A nanobody against a Paenibacillus endospore appendage protein

The nanobody covers a patch of strands and flanking loops on an endospore appendages core domain-containing protein from Paenibacillus. Small polar side chains and exposed leucines make up much of this surface. Structures and binding outcomes here are all predicted, and none is measured.

Target: MSGCSCNKGSKDDCCFTCCKEEHMVQDKICSSFVIATGTAARTIFTSVGVDARNFFASGTITYGDGTGTISVQFLLGTTLSGPAILVDPGSTLSFTKTNFNSIQITAASATAETPAQGELCLTPRYRV

Starting binder: EVQLVESGGGLVQAGGSLRLSCVASGIDVRLSFMAWYRQPPGNERDWVATIYGSKIEYADSVKGRFTVSRDNAKNTLYLQMNSLEPEDTATYYCWDGLYQIWGQGTLVTVSS

A model of the two together, with the target as the first chain:
Amino acid sequence: MSGCSCNKGSKDDCCFTCCKEEHMVQDKICSSFVIATGTAARTIFTSVGVDARNFFASGTITYGDGTGTISVQFLLGTTLSGPAILVDPGSTLSFTKTNFNSIQITAASATAETPAQGELCLTPRYRV
Amino acid sequence: EVQLVESGGGLVQAGGSLRLSCVASGIDVRLSFMAWYRQPPGNERDWVATIYGSKIEYADSVKGRFTVSRDNAKNTLYLQMNSLEPEDTATYYCWDGLYQIWGQGTLVTVSS
Repeated sequence: MSGCSCNKGSKDDCCFTCCKEEHMVQDKICSSFVIATGTAARTIFTSVGVDARNFFASGTITYGDGTGTISVQFLLGTTLSGPAILVDPGSTLSFTKTNFNSIQITAASATAETPAQGELCLTPRYRV
Repeated sequence: EVQLVESGGGLVQAGGSLRLSCVASGIDVRLSFMAWYRQPPGNERDWVATIYGSKIEYADSVKGRFTVSRDNAKNTLYLQMNSLEPEDTATYYCWDGLYQIWGQGTLVTVSS
């Protein structure tokens, strides 16, 4: 930064008190999921166009209604990013993760009559 | 690489018993989220049971008749099937949920 801490270019008053900070885009994203079959993993989140090396997120997966344990998997491409995490019905998983670009849920016991339902909320952070 | 190999299927009379084995390689059955599924002839694959750690869950149709266990030293998952009925006739599959890997299946035929 020039002799003041301001971002250069278009900001005339930044030379006195401004500081250049590293900024990360931070958005809260929530989506619900309904899983009615247990034979395939369901992708509930995919980050598109973000370099996973600069990506991390904090969030929750709330497992609302269902009859059996679900498996939550974080992936980078097709590779698992760490082990799966199990969540019981009525429970919430809180996480802070890096090195992933998708989240999959497997609800082995789910059927159309007793689907696994819940919500993912996360706050991704990535550099622009 | 992760591989699952089932064995122990065969022909059995109604009321009989069989034990299926699933030998795993490339994963540790103690730490894996694993399941048994079955596919009756001409039908879709149905969930039978799930195991992770000490937690075991069963489909209602098999509760009390089927028992899942594992031998950590042999890295093998078992399905003990008792009081078999003709509707239990199916190809039985071992599945790993961490890697989304299926075994080749083993056929169980229960005659009346």

Numbering runs sequentially along each chain, with no antibody scheme. Every change is to the binder, and each design is made from and compared with the current lead, initially the starting binder.

Binder T50, in CDR2, grazes target A108. Please excuse the basic question, but what does T50I do to affinity?

Prediction: Reduces it. No reliable pose emerges; perhaps the larger, nonpolar isoleucine fits poorly here.

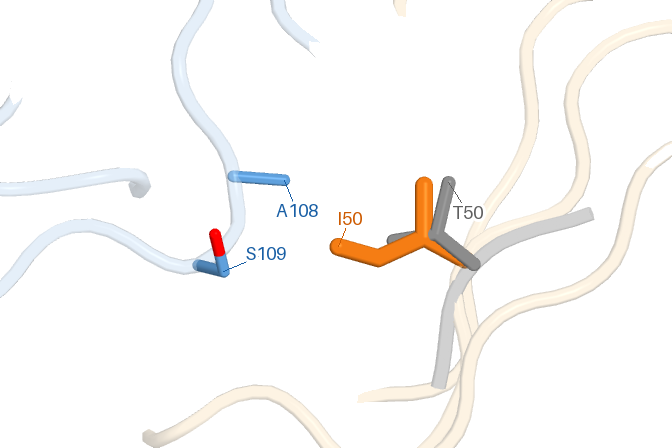
T50I near target A108 and S109, with the old side chain gray, the new orange and target residues blue. In every panel, a dashed line is a polar contact in that particular model; the text follows the consensus of the predictions, so the two can differ.

K55, in CDR2, hydrogen-bonds to target T69 and forms a salt bridge with target D88. In CDR3, L98 and Y99 rest on target A84 and L80, respectively. Tighter or looser binding after K55Y, L98R and Y99D?

Prediction: Looser. The placement becomes uncertain. Removing a charge pair while charging two nonpolar contacts could be responsible, but the effects cannot be separated.

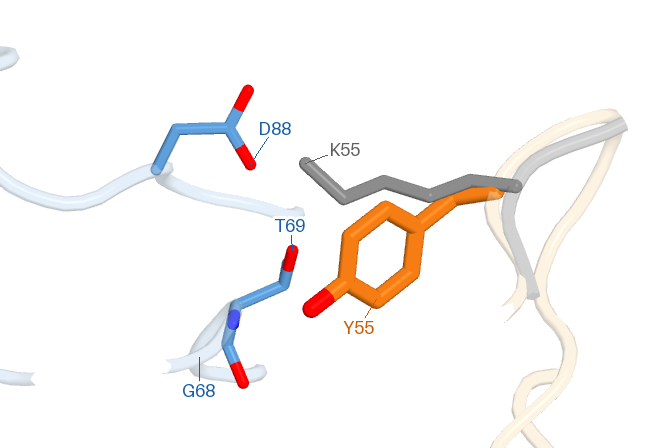
K55Y overlaid on the lead's pose, near target G68, T69 and D88.

E57, in CDR2, hydrogen-bonds to target T69, including its backbone. CDR3's W95 lies against target T106, and L98 against target A84. What consequence do E57L, W95H and L98I have for binding?

Prediction: Essentially none, so the lead stays. The binder docks differently, with L57 on target V34, H95 hydrogen-bonded to target D65, and I98 skimming target T62, G64 and G90. This says little about their fit at the original site.

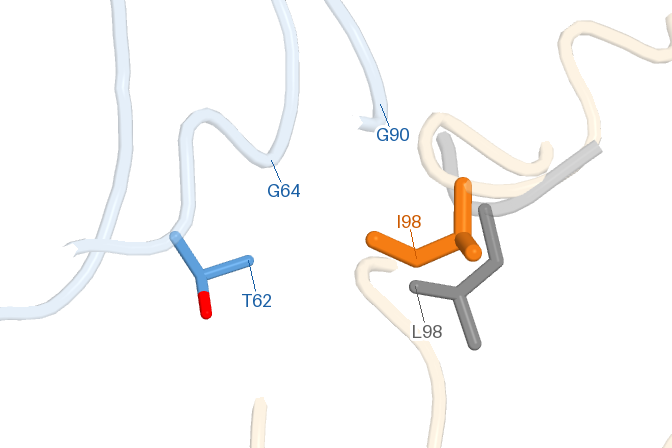
L98I near target T62, G64 and G90, with the lead overlaid on the variant's pose.

K55 pairs with target T69 and D88. What does K55E alone do to affinity?

Prediction: Reduces it. No convincing complex forms, plausibly because glutamate puts a negative charge beside the target's aspartate.

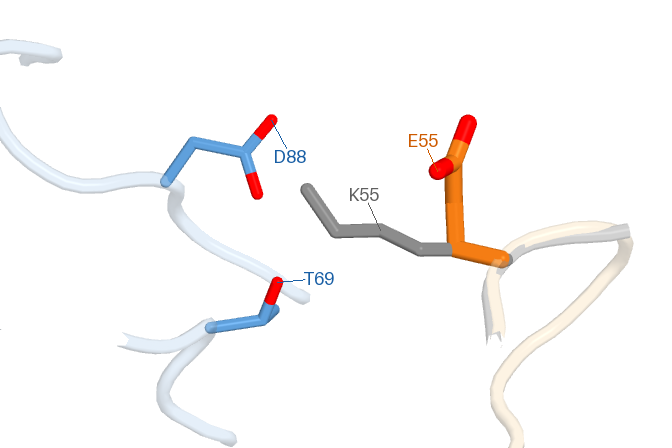
K55E overlaid on the lead's pose, near target T69 and D88.

Y52, in CDR2, rests on target L86, K55 reaches target T69 and D88, and CDR3's G97 has no steady partner. Tighter or looser after Y52I, K55I and G97L?

Prediction: Looser. The pose is unresolved. Losing an aromatic ring, losing a charge or crowding the glycine position could each contribute.

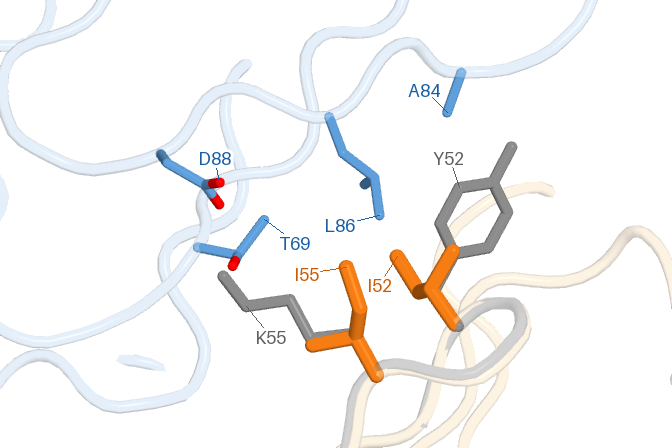
Y52I and K55I overlaid on the lead's pose, near target T69, A84, L86 and D88.

F33, in CDR1, lies across target S71 and L86, while Y52 meets target L86 and W95 meets target T106. How do F33W, Y52M and W95M affect binding?

Prediction: It weakens. No dependable arrangement appears. One ring grows and two give way to flexible chains, which may spoil the fit.

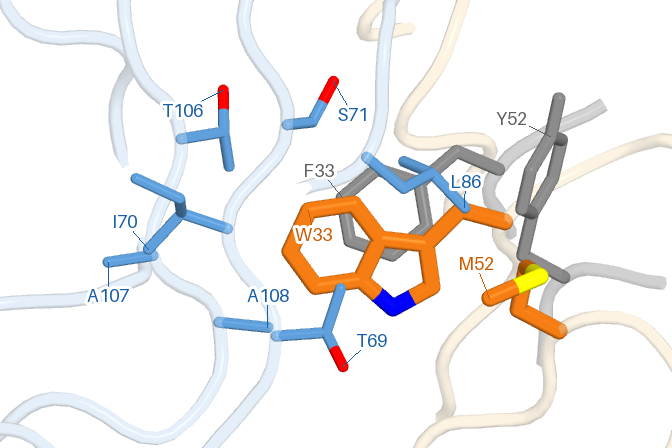
F33W and Y52M near target T69, S71, L86, T106 and A108.

E57 makes hydrogen bonds with target T69. What does E57S do to affinity?

Prediction: Reduces it. The docking becomes doubtful. Serine is probably too short to preserve the bonds that help hold this pose.

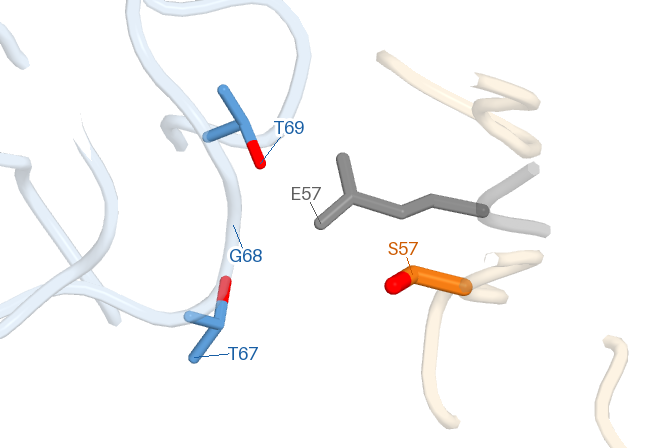
E57S near target T67, G68 and T69.

Y52 covers target L86, and W95 covers target T106. Tighter or looser after Y52Q and W95Y?

Prediction: Looser. The binder finds no clear position. Both replacements offer less nonpolar surface, a possible cause, though neither is tested alone.

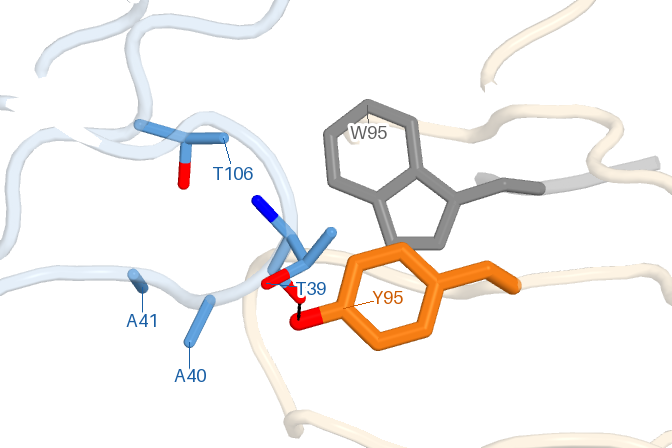
W95Y near target T39, A40, A41 and T106.

F33 touches target S71 and L86, while G97 has no regular contact. What consequence do F33Y and G97A have for binding?

Prediction: It strengthens, and this design becomes the current lead. Y33 keeps the old contacts, adds target T106 and A108, and hydrogen-bonds to the backbones of target T69 and A108. A97 settles on target T106 and W95 gains target T39, although Y99 leaves target L80. The added hydroxyl and methyl may fill small gaps, but neither can be credited alone.

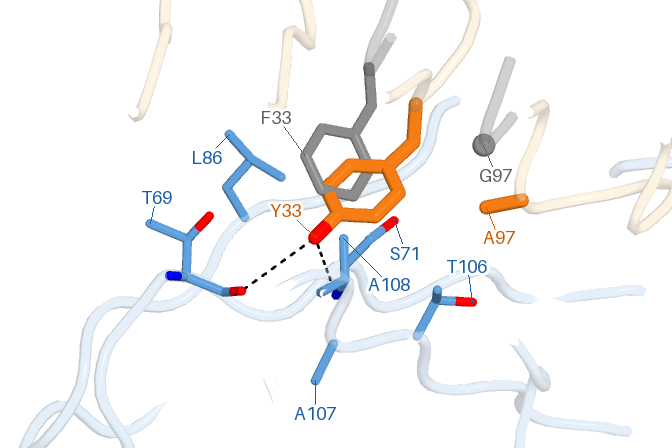
F33Y and G97A near target T69, S71, L86, T106, A107 and A108.

G53, in CDR2, has no lasting contact with the target. What does G53R do to affinity?

Prediction: Raises it, and the change joins the lead. Arginine only brushes target P83, and Y33 loses both hydrogen bonds to the target backbone, so the contacts do not explain the gain.

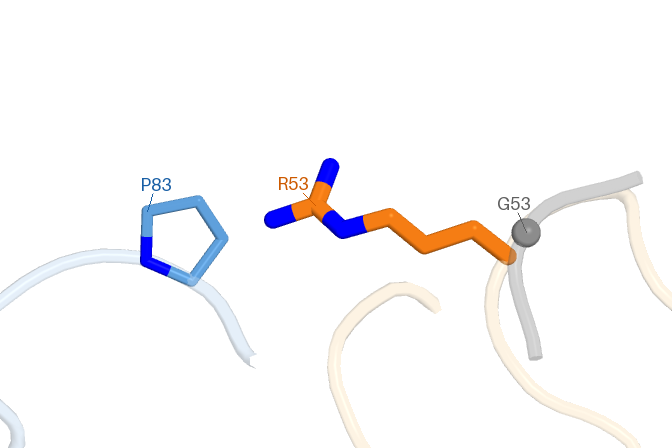
G53R near target P83.

A35, in CDR1, has no steady partner, and L98 now sits on target L80. Tighter or looser after A35V and L98V?

Prediction: Looser. V35 reaches target A108 and V98 stays on target L80. The contacts reveal neither the cause nor which change is responsible.

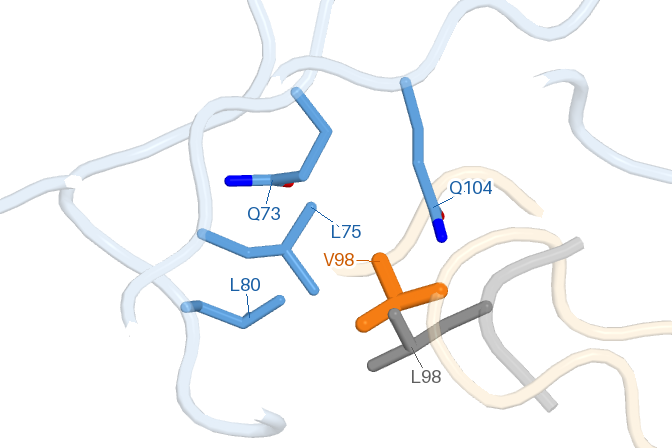
L98V near target Q73, L75, L80 and Q104.

Y33 spans target S71, L86, T106 and A108. Y52 lies against target A84 and L86 and hydrogen-bonds to the A84 backbone. How do Y33R and Y52M affect binding?

Prediction: It becomes much weaker. No trustworthy pose remains, likely because both rings around target L86 disappear and a charge enters an uncharged patch.

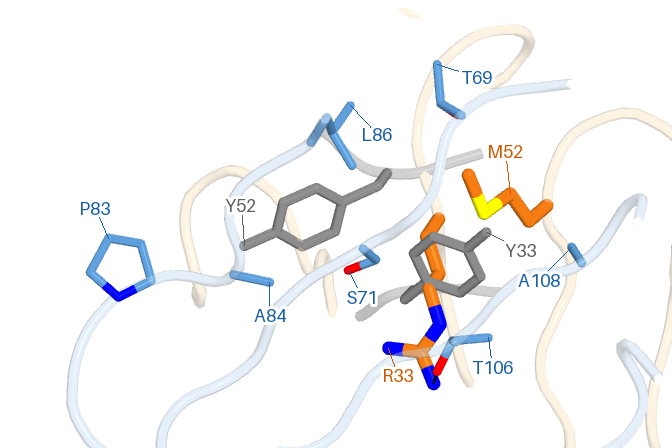
Y33R and Y52M near target S71, A84, L86, T106 and A108.

Y33 holds that same patch, K55 touches target L86 and pairs with target D88, and W95 covers target T39 and T106. What do Y33H, K55Q and W95H do to affinity?

Prediction: They reduce it sharply. The complex is ill-defined. Smaller, more polar histidines may cover this surface poorly, and glutamine cannot form a salt bridge.

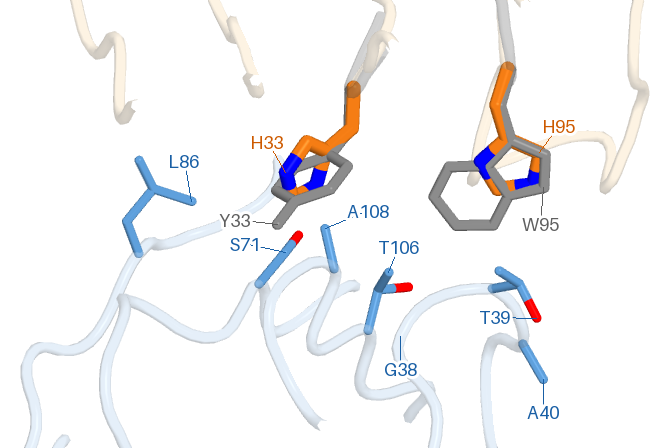
Y33H and W95H overlaid on the lead's pose, near target T39, S71, L86, T106 and A108.

R53 makes glancing contact with target P83. Tighter or looser after R53L?

Prediction: Looser. Leucine finds no steady partner, though K55 now leans on target T69. Arginine outperforms both glycine and leucine, hinting that its charge or reach matters.

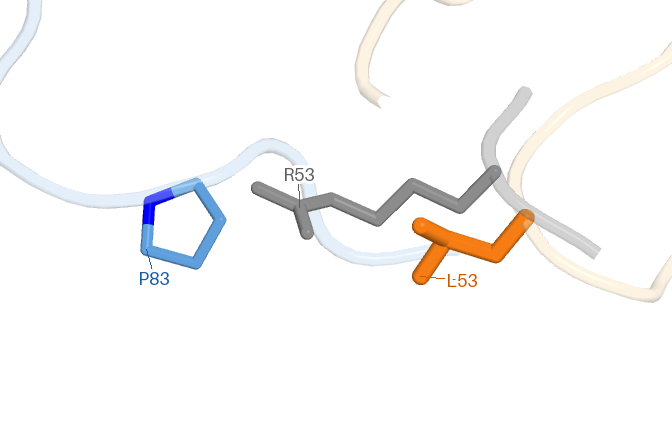
R53L near target P83.

S32, in CDR1, makes no consistent contact. What consequence does S32Y have for binding?

Prediction: None to speak of, and the lead is unchanged. Y32 meets target L80 while K55 loses its salt bridge with target D88, so gain and loss may cancel.

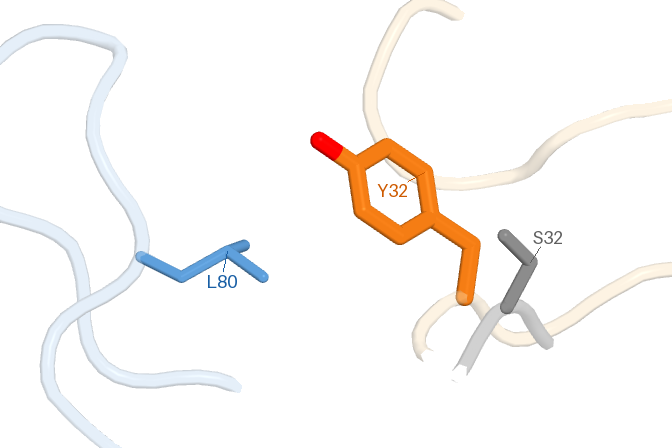
S32Y near target L80.

V29 and S32, both in CDR1, lack steady partners, and L98 rests on target L80. What do V29L, S32Y and L98V do to affinity?

Prediction: They raise it greatly, making this the current lead. Y32 and V98 both lie against target L80, and the V98 backbone hydrogen-bonds to target Q104. L29 has no steady contact, and K55's salt bridge is lost. Since S32Y alone makes little difference and L98V with A35V fares worse, the gain may depend on the combination or on L29 shaping the loop.

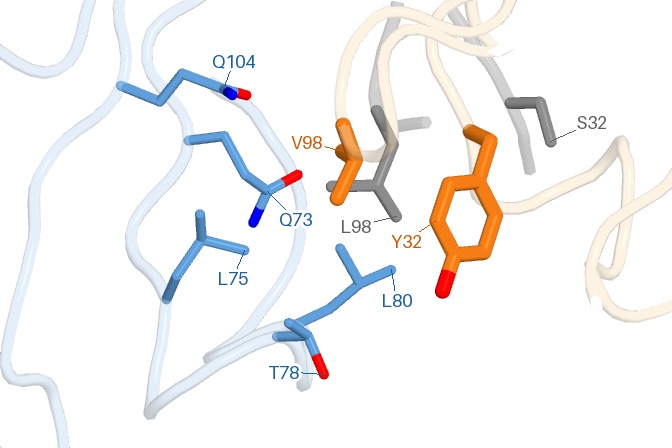
L98V and S32Y near target Q73, L75, T78, L80 and Q104.

This last design is the best overall, carrying V29L, S32Y, F33Y, G53R, G97A and L98V. It has a confidently modelled interface and is predicted to bind far better than the starting binder.

Final binder: EVQLVESGGGLVQAGGSLRLSCVASGIDLRLYYMAWYRQPPGNERDWVATIYRSKIEYADSVKGRFTVSRDNAKNTLYLQMNSLEPEDTATYYCWDAVYQIWGQGTLVTVSS

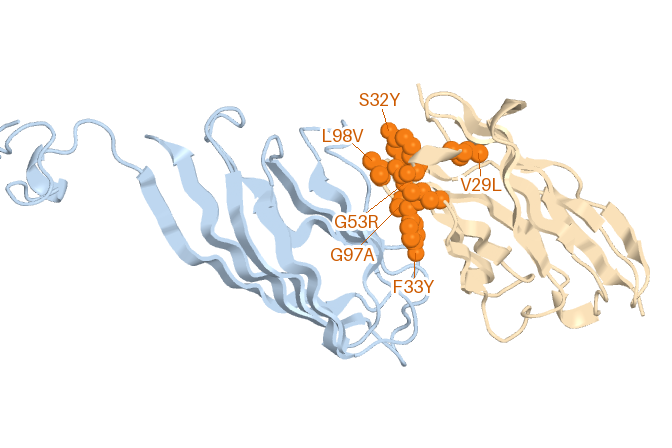
The final complex, target pale blue and binder pale orange, with changed side chains as orange spheres.

The predictions favor aromatic cover over the target's leucines and small residues: binder Y33 and Y52 around target L86, and W95 over target T39 and T106, with a small A97 alongside. At target L80 they favor Y32 and V98, accompanied by L29. Binder E57 supplies a long polar side chain to target T69, and arginine is preferred at binder position 53. In the framework, Y37 hydrogen-bonds to the backbones of target G38 and A108, and W47 covers target A108 and S109, though neither is varied.

The predictions discourage isoleucine at binder position 50, serine at 57, leucine at 53 and glutamate at 55, where lysine remains the choice even without its salt bridge. Giving up the binder's Y33, Y52 or W95 also looks risky, although that evidence comes entirely from combined changes.